# Side-chain changes at a nanobody interface with a spore coat protein U domain

An isoleucine on one strand of the target marks the spot where all three CDR loops of the starting nanobody converge. The target is a spore coat protein U domain-containing protein from a Vulcanimicrobiota bacterium, and the binder is a 116-residue VHH. All structures and binding outcomes described here are computed, not measured.

Target sequence: MHRPLATVLLLTALVVPATARARNVSRFGVNIISCVVNSNGGNLTNGVNLVYYNTHDSAATEVDFRVNYKGQHYLLIDKGTFTRGAQINHNLTNSLTGQPWYGPAPKLCRVERVYLANGTALY

Starting binder sequence: QVQLQESGGGLVQAGGSLRLSCVASGRISSDSSMVWFRQAPGKERKFVAAIRRGDPFYAESVKGRFTISRDNAKNTVHLQMNSLKPEDTAVYYCHSFNEYTGEHYWGKGTQVTVSS

Backbone model:
């Protein structure tokens, strides 16, 4: 309960509505544990290996990752049923040729959007 | 700049155990993940295990056999590997990743060889 304190006023101290506040409280409730490139020199399996987990009570049905790699931004999309706390380890790619996914880890990996099974979208 | 150094690799018979250690030479945020990867010859590098704020994460192929732990006071992460199989033969790399800053650090790897 406490921790629930926000009691006061409780909740209305901010101009931010509940749905907007969820966007501001966390990086959409999905934590990235590892973000590295997997490559076989142009193989179709070349891409980004992402390890992450969902912290929401509702399952995530889609997580979109923004990845900055070699000066370009890529959107990598993972769809499924990702329950709270489940460890997700997926290779994601947007390439039919395995380019540009070879070499060092991306300079930026962040969650861009999350869609939850309860109908909420966070972005 | 942080440097990571792995140790504890070697040759062991199937069914045996090894304990890997990774020591960091500088400060690693408590929000950083400490990660073990492995790479067999001719294969892609694969996630093995990670720990972040005391929460462990494991690849399915190692669950129940490997245990990751972290000693923040000593700037060290360990990978206890039990019930080793020839399939576990690889170079094991220690890795540090902070999702908030984007910082990555890699060790140079330690060889683990499991003979049948």

Residues are numbered sequentially along each chain, without an antibody numbering scheme. The isoleucine is target I33, part of a strand running from V30 to V36. Mutations always refer to the binder, and each design is built from and compared with the parent sequence, the best found up to that point.

## 1. G102F + H104Q

In CDR3, G102 only grazes target K107, while H104 rests against target A105 and hydrogen-bonds to the backbone of P106. When G102F + H104Q is introduced, the predicted complex is tighter, and this design becomes the parent sequence.

F102 lies against target L108 and C109, Q104 keeps only faint contact, and binder V35 now meets target S34. The new nonpolar contact plausibly outweighs the lost hydrogen bond, although the mutations are not tested separately.

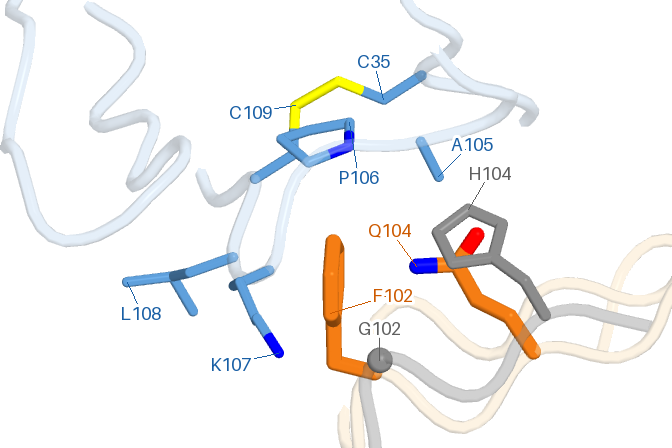
G102F + H104Q beside target A105 to C109, with old side chains in gray, new ones in orange and target residues in blue. Here and below, any dashes link polar atoms that lie close in one sampled model; some don't hold up in repeat predictions, and the text doesn't count them.

## 2. Y58F + Y100F

Y58 in CDR2 hydrogen-bonds through its backbone to target Q87, and Y100 in CDR3 brushes target V25 and N31. With Y58F + Y100F in place, the binder is predicted to outbind the parent sequence, and both mutations are kept.

F58 preserves the backbone bond and F100 settles against target N24 and V25, though binder R52 loses a hydrogen bond to target Y53. Without its hydroxyl, the ring at 100 may sit more comfortably against the valine.

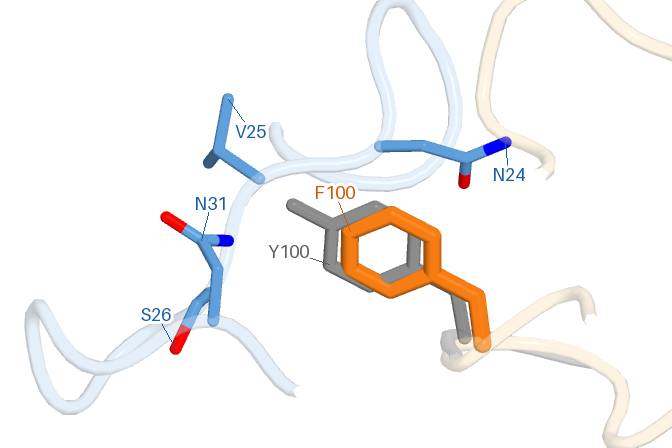
Y100F beside target N24, V25, S26 and N31.

## 3. F57Y + F102G

F57 in CDR2 contacts target I33, Y53 and Q87, and F102 covers target L108 and C109. Against the parent sequence, the F57Y + F102G variant loses on predicted affinity and is discarded.

Y57 no longer engages target Q87, and G102 merely skims target K107 and L108. Removing the ring at 102 probably costs useful packing, but the added hydroxyl at 57 may share the blame.

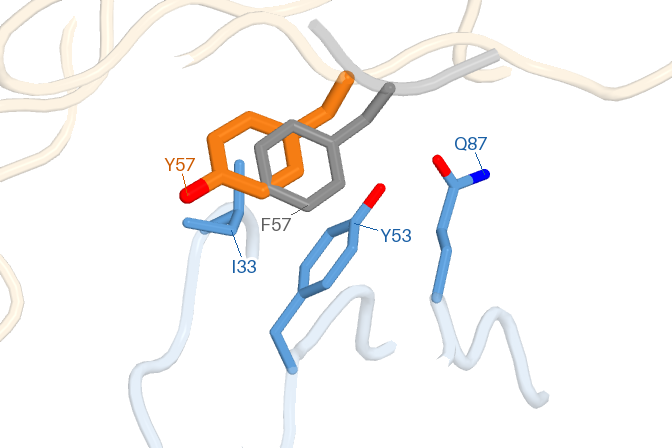
F57Y beside target I33, Y53 and Q87.

## 4. R52L + E99Q

R52 in CDR2 leans on target I33. E99 in CDR3 lies against target N31 and hydrogen-bonds both to it and to the backbone of I32. With R52L + E99Q installed, the design is expected to prove a superior binder, and it becomes the parent sequence.

Q99 reproduces the glutamate's contacts, L52 lightly touches target N31 and Y53, and binder R53 now reaches target N24. The contacts do not clearly explain the gain. One possibility is that neutral side chains cost less to remove from water beside this uncharged strand.

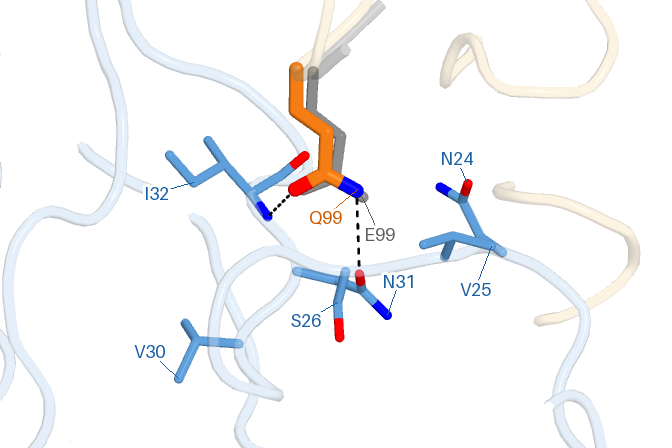
E99Q beside target V30 to I32 and N24 to S26.

## 5. F58I + F100I

F58 makes the backbone bond to target Q87, and F100 now rests on target V25 and S26. When F58I + F100I is introduced, the modelled complex is far weaker, so the parent sequence stands.

I58 keeps the bond, but I100 scarcely reaches target V25. Binder R53 also leaves target N24, and binder Q99 loses its hydrogen bond to target N31. Position 100 is the likelier cause, since a shorter, branched side chain cannot cover the loop as the flat ring does.

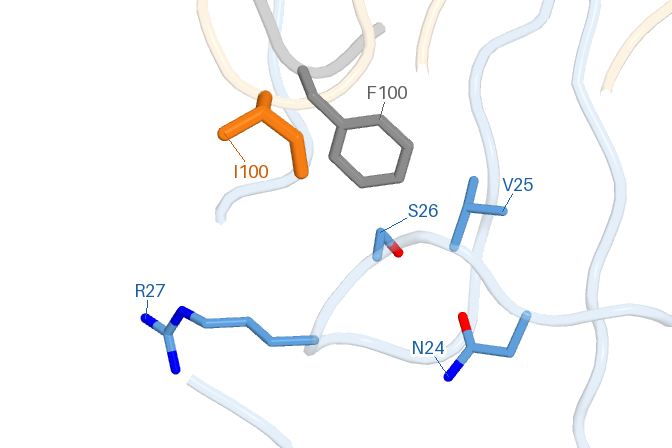
F100I beside the target loop from N24 to R27.

## 6. R53Q + F102Y

R53 in CDR2 contacts target N24, and F102 spans target L108, C109 and R110. With R53Q + F102Y in place, the binder appears to match the parent sequence in predicted affinity, and neither mutation is adopted.

Y102 covers the same stretch, suggesting room for a hydroxyl. Q53 contacts target R23 and bonds to it through the backbone, while binder D31 gains a hydrogen bond to target N24. These gains may be offset by binder F97 slipping off target C35.

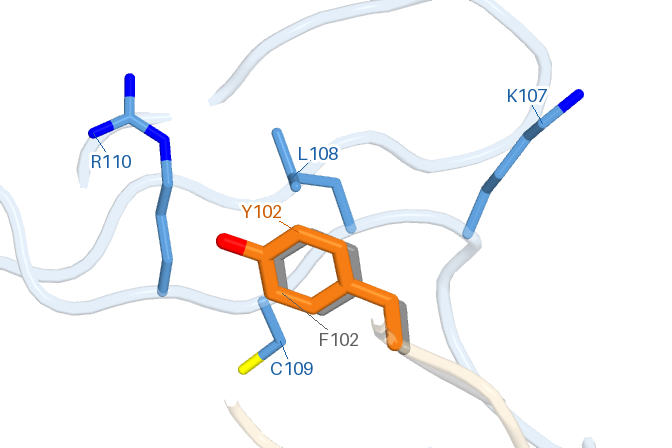
F102Y beside target K107 to R110.

## 7. F97I + F102D

F97 in CDR3 lies across target I32, S34 and C35, and F102 across target L108 to R110. Against the parent sequence, the F97I + F102D variant loses heavily on predicted affinity and is set aside.

The binder shifts position, and neither new residue holds a stable contact. Binder F37 also leaves target S34, and binder R53 leaves target N24. Removing both rings seems to unseat CDR3, though this design alone cannot say which matters more.

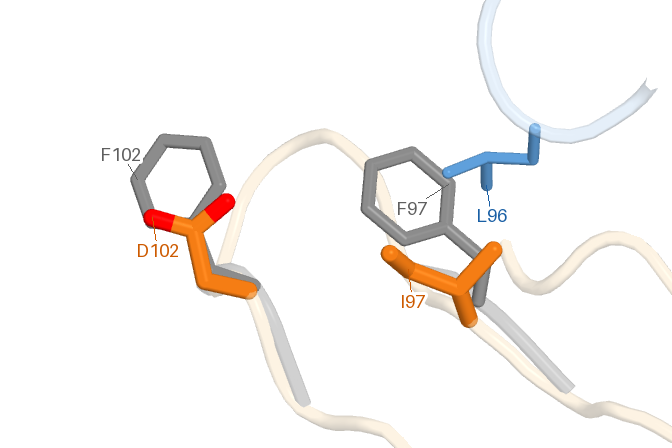
F97I + F102D with target L96, the old binder superimposed on the new pose.

## 8. F58I + F100S

F58 bonds through its backbone to target Q87, and F100 covers target V25 and S26. With F58I + F100S installed, the design is predicted to be a much inferior binder and is dropped.

No reliable binding arrangement emerges, so new contacts cannot be assigned. Serine offers even less surface than the isoleucine of design 5, which fits a need for the ring at 100, but both designs also carry F58I.

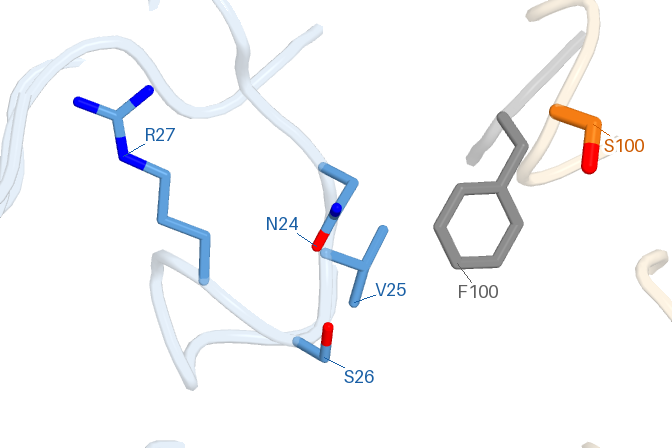
F100S beside target N24 to R27.

## 9. R53N + F102D

R53 rests on target N24, and F102 on target L108 to R110. When R53N + F102D is introduced, the predicted complex is about as tight as before, and the parent sequence is retained.

N53 makes only glancing contacts. D102 touches target L108, hydrogen-bonds to the backbone of C109 and forms a salt bridge with R110. Binder L52, F100 and W106 gain contacts, while binder F97 loses target C35. Polar interactions can apparently replace the ring at 102, which points to F97I as the main problem in design 7.

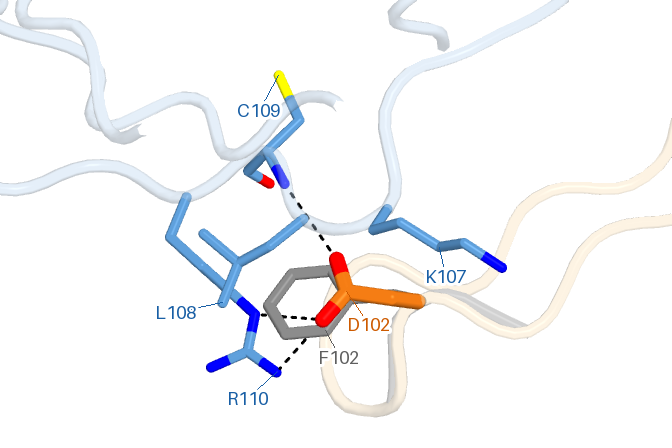
F102D beside target K107 to R110.

## 10. S33L + Q99S

S33 in CDR1 sits against target I33 and hydrogen-bonds to its backbone, while Q99 bonds to target N31 and the backbone of I32. With S33L + Q99S in place, the binder is predicted to fall far below the parent sequence, which is kept.

The complex cannot be modelled with confidence. Leucine is bulkier than serine and has no hydroxyl, and serine at 99 is probably too short to bond as glutamine does. Either change could loosen the hold on the strand.

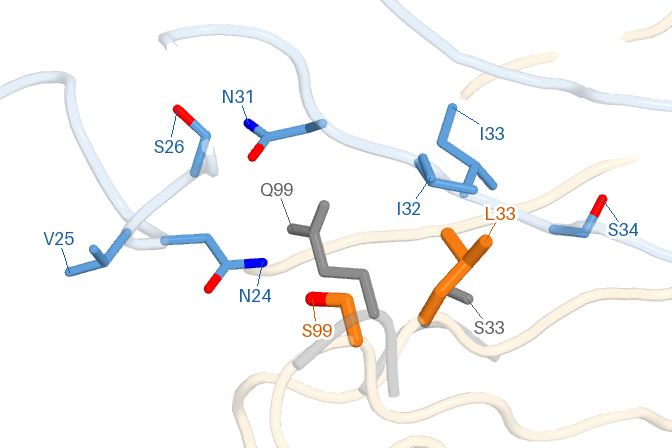
S33L + Q99S superimposed on the earlier design's pose, beside target N31 to S34 and N24 to S26.

## 11. V35L + D55N

V35 in CDR1 contacts target S34, and D55 in CDR2 grazes target Y53. Against the parent sequence, the V35L + D55N variant loses on computed affinity and is not carried forward.

L35 reaches target I33 as well as S34, and N55 remains peripheral. The contacts do not account for the loss, although the larger leucine may crowd the interface.

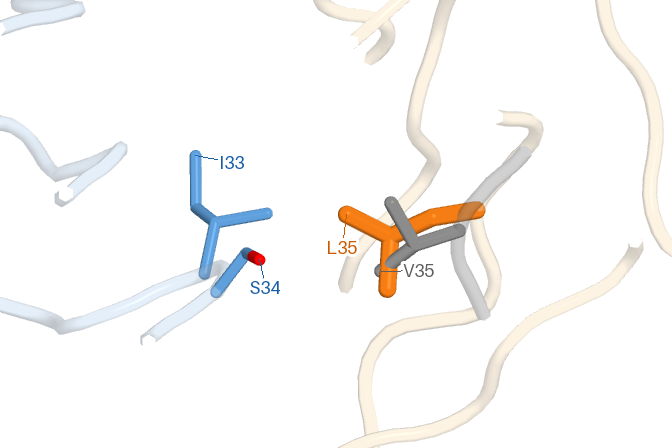
V35L beside target I33 and S34.

## 12. D55E + F100V

D55 lies at the fringe of target Y53, and F100 against target V25 and S26. With D55E + F100V installed, the design is expected to prove a far poorer binder and is rejected.

E55 has no lasting contact, and V100 only brushes target N24 and V25. Binder W106 gains target P104, but the R53 contact and Q99 hydrogen bond lost in design 5 disappear again, as does the contact of binder F97 with target C35. Since F58 is intact here, the shared pattern implicates the smaller residue at 100.

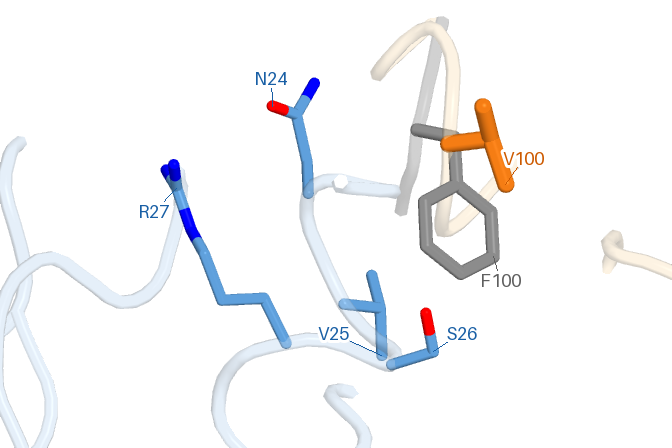
F100V beside target N24 to R27.

## 13. R53W + F97N

R53 touches target N24, and F97 covers target I32, S34 and C35. When R53W + F97N is introduced, the modelled complex is weaker, leaving the parent sequence unchanged.

W53 spreads over target R23, N24, V25 and N31, and binder E44 meets target S39. However, N97 hardly touches the strand, and binder Q99 loses its hold on target N31. The added surface at 53 apparently cannot make up for the missing ring at 97.

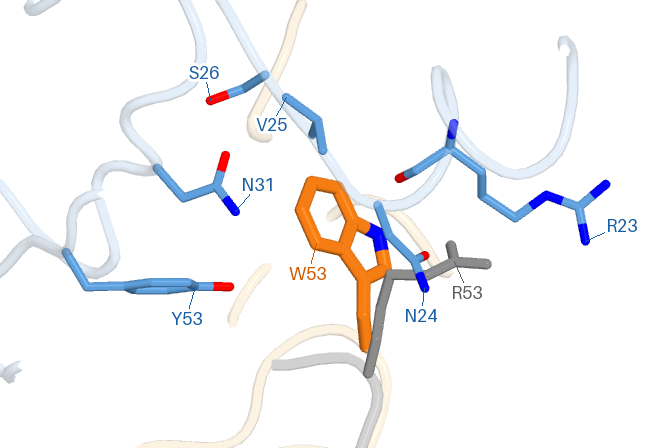
R53W beside target R23 to S26, N31 and Y53.

## 14. R53L + F102K

R53 meets target N24, and F102 extends along target L108 to R110. With R53L + F102K in place, the binder is predicted to underperform the parent sequence, and both mutations are discarded.

L53 makes no persistent contact, K102 retains only target L108, and binder F97 loses target C35. Lysine offers neither a ring nor a negative charge, and target R110 may repel it.

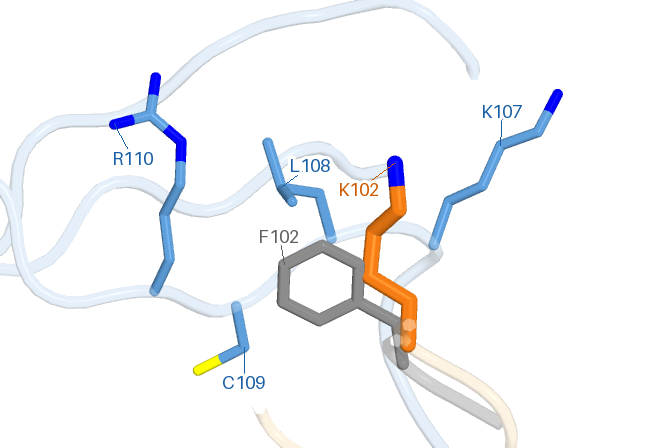
F102K beside target K107 to R110.

## 15. R53T + F97Q

R53 lies against target N24, and F97 against target I32, S34 and C35. Against the parent sequence, the R53T + F97Q variant loses by a wide margin on predicted affinity and is not retained.

The model gives no dependable placement of the binder. Position 53 changes without net loss in designs 6 and 9, whereas every replacement of F97 accompanies a decline, so F97Q is the more probable cause.

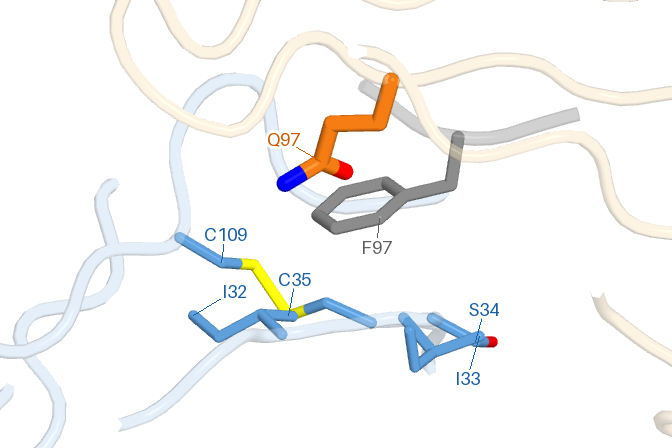
F97Q beside target I32 to C35 and C109.

## 16. D31L + R53K

D31 in CDR1 lightly touches target N24, which binder R53 also contacts. With D31L + R53K installed, the design is predicted to be a greatly inferior binder, and the parent sequence stays.

The binding arrangement is too uncertain to interpret, and the modest original contacts do not explain such a loss. Since R53K conserves charge, D31L is the likelier suspect, perhaps through an altered CDR1 shape.

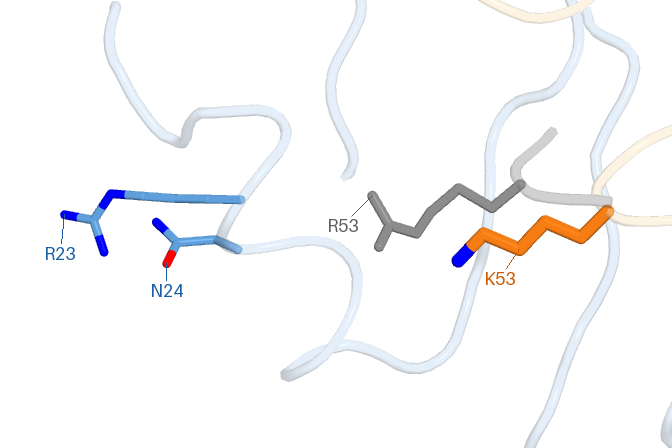
R53K beside target R23 and N24.

## 17. Q99S + F102N

Q99 hydrogen-bonds to target N31 and the backbone of I32, and F102 lies along target L108 to R110. When Q99S + F102N is introduced, the predicted complex is much weaker, and the design is dropped.

S99 loses both bonds, and binder R53 leaves target N24. N102 touches target L108 and bonds to the backbone of C109, as aspartate does in design 9, but lacks the salt bridge. Both mutations may contribute, and Q99S is shared with the large loss in design 10.

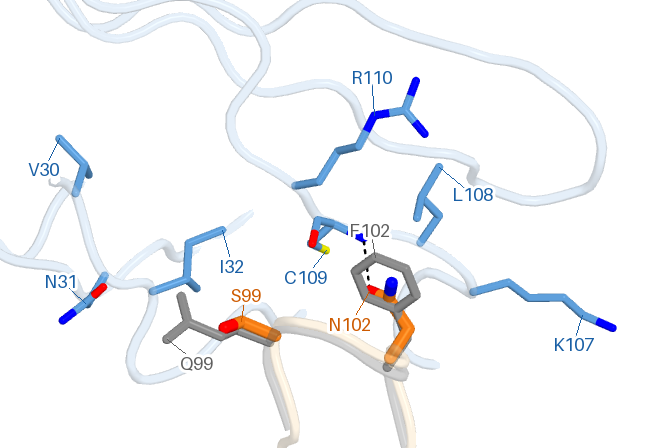
Q99S + F102N beside target V30 to I32 and K107 to R110.

## What the target wants from a binder

The best sequence overall is design 4, which carries R52L + Y58F + E99Q + Y100F + G102F + H104Q. It is predicted to bind far better than the starting nanobody, and its interface is modelled with confidence.

Final binder sequence: QVQLQESGGGLVQAGGSLRLSCVASGRISSDSSMVWFRQAPGKERKFVAAILRGDPFFAESVKGRFTISRDNAKNTVHLQMNSLKPEDTAVYYCHSFNQFTFEQYWGKGTQVTVSS

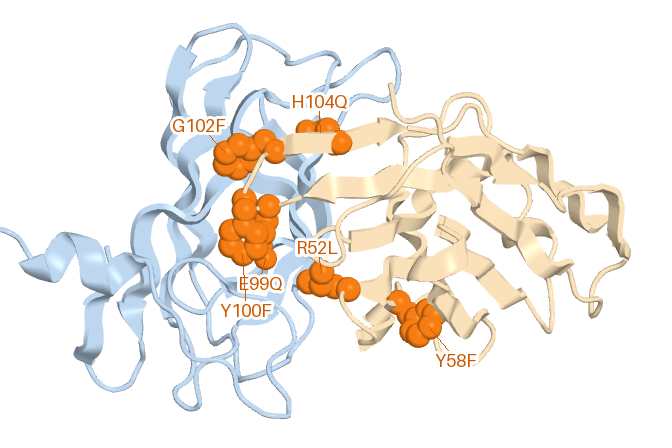
The final complex, with the target in pale blue, the binder in pale orange and side chains that differ from the start as orange spheres.

The predictions favor a CDR3 that combines aromatic packing with hydrogen bonds to the target strand, although paired mutations make each assignment an inference. Phenylalanine is preferred at binder position 97, over target I32, S34 and C35, and at 100, over target V25 and S26. Position 99 suits a glutamine, long enough to bond to target N31 and the backbone of I32. Position 102 accepts phenylalanine, tyrosine or an aspartate that pairs with target R110.

Around this core, the favored design keeps binder S33 and F57 against target I33, V35 against target S34, and the backbone bond from F58 to target Q87. Framework residues F37 and W106 cover target V36, and F47 meets target V51. Binder position 53 appears to tolerate glutamine or asparagine.

The predictions argue against smaller aliphatic or polar residues at binder positions 97 and 100, serine at 99, and glycine or lysine at 102. With less certainty, they also disfavor asparagine at 102, tyrosine at 57, isoleucine at 58, and leucine at 31, 33 or 35.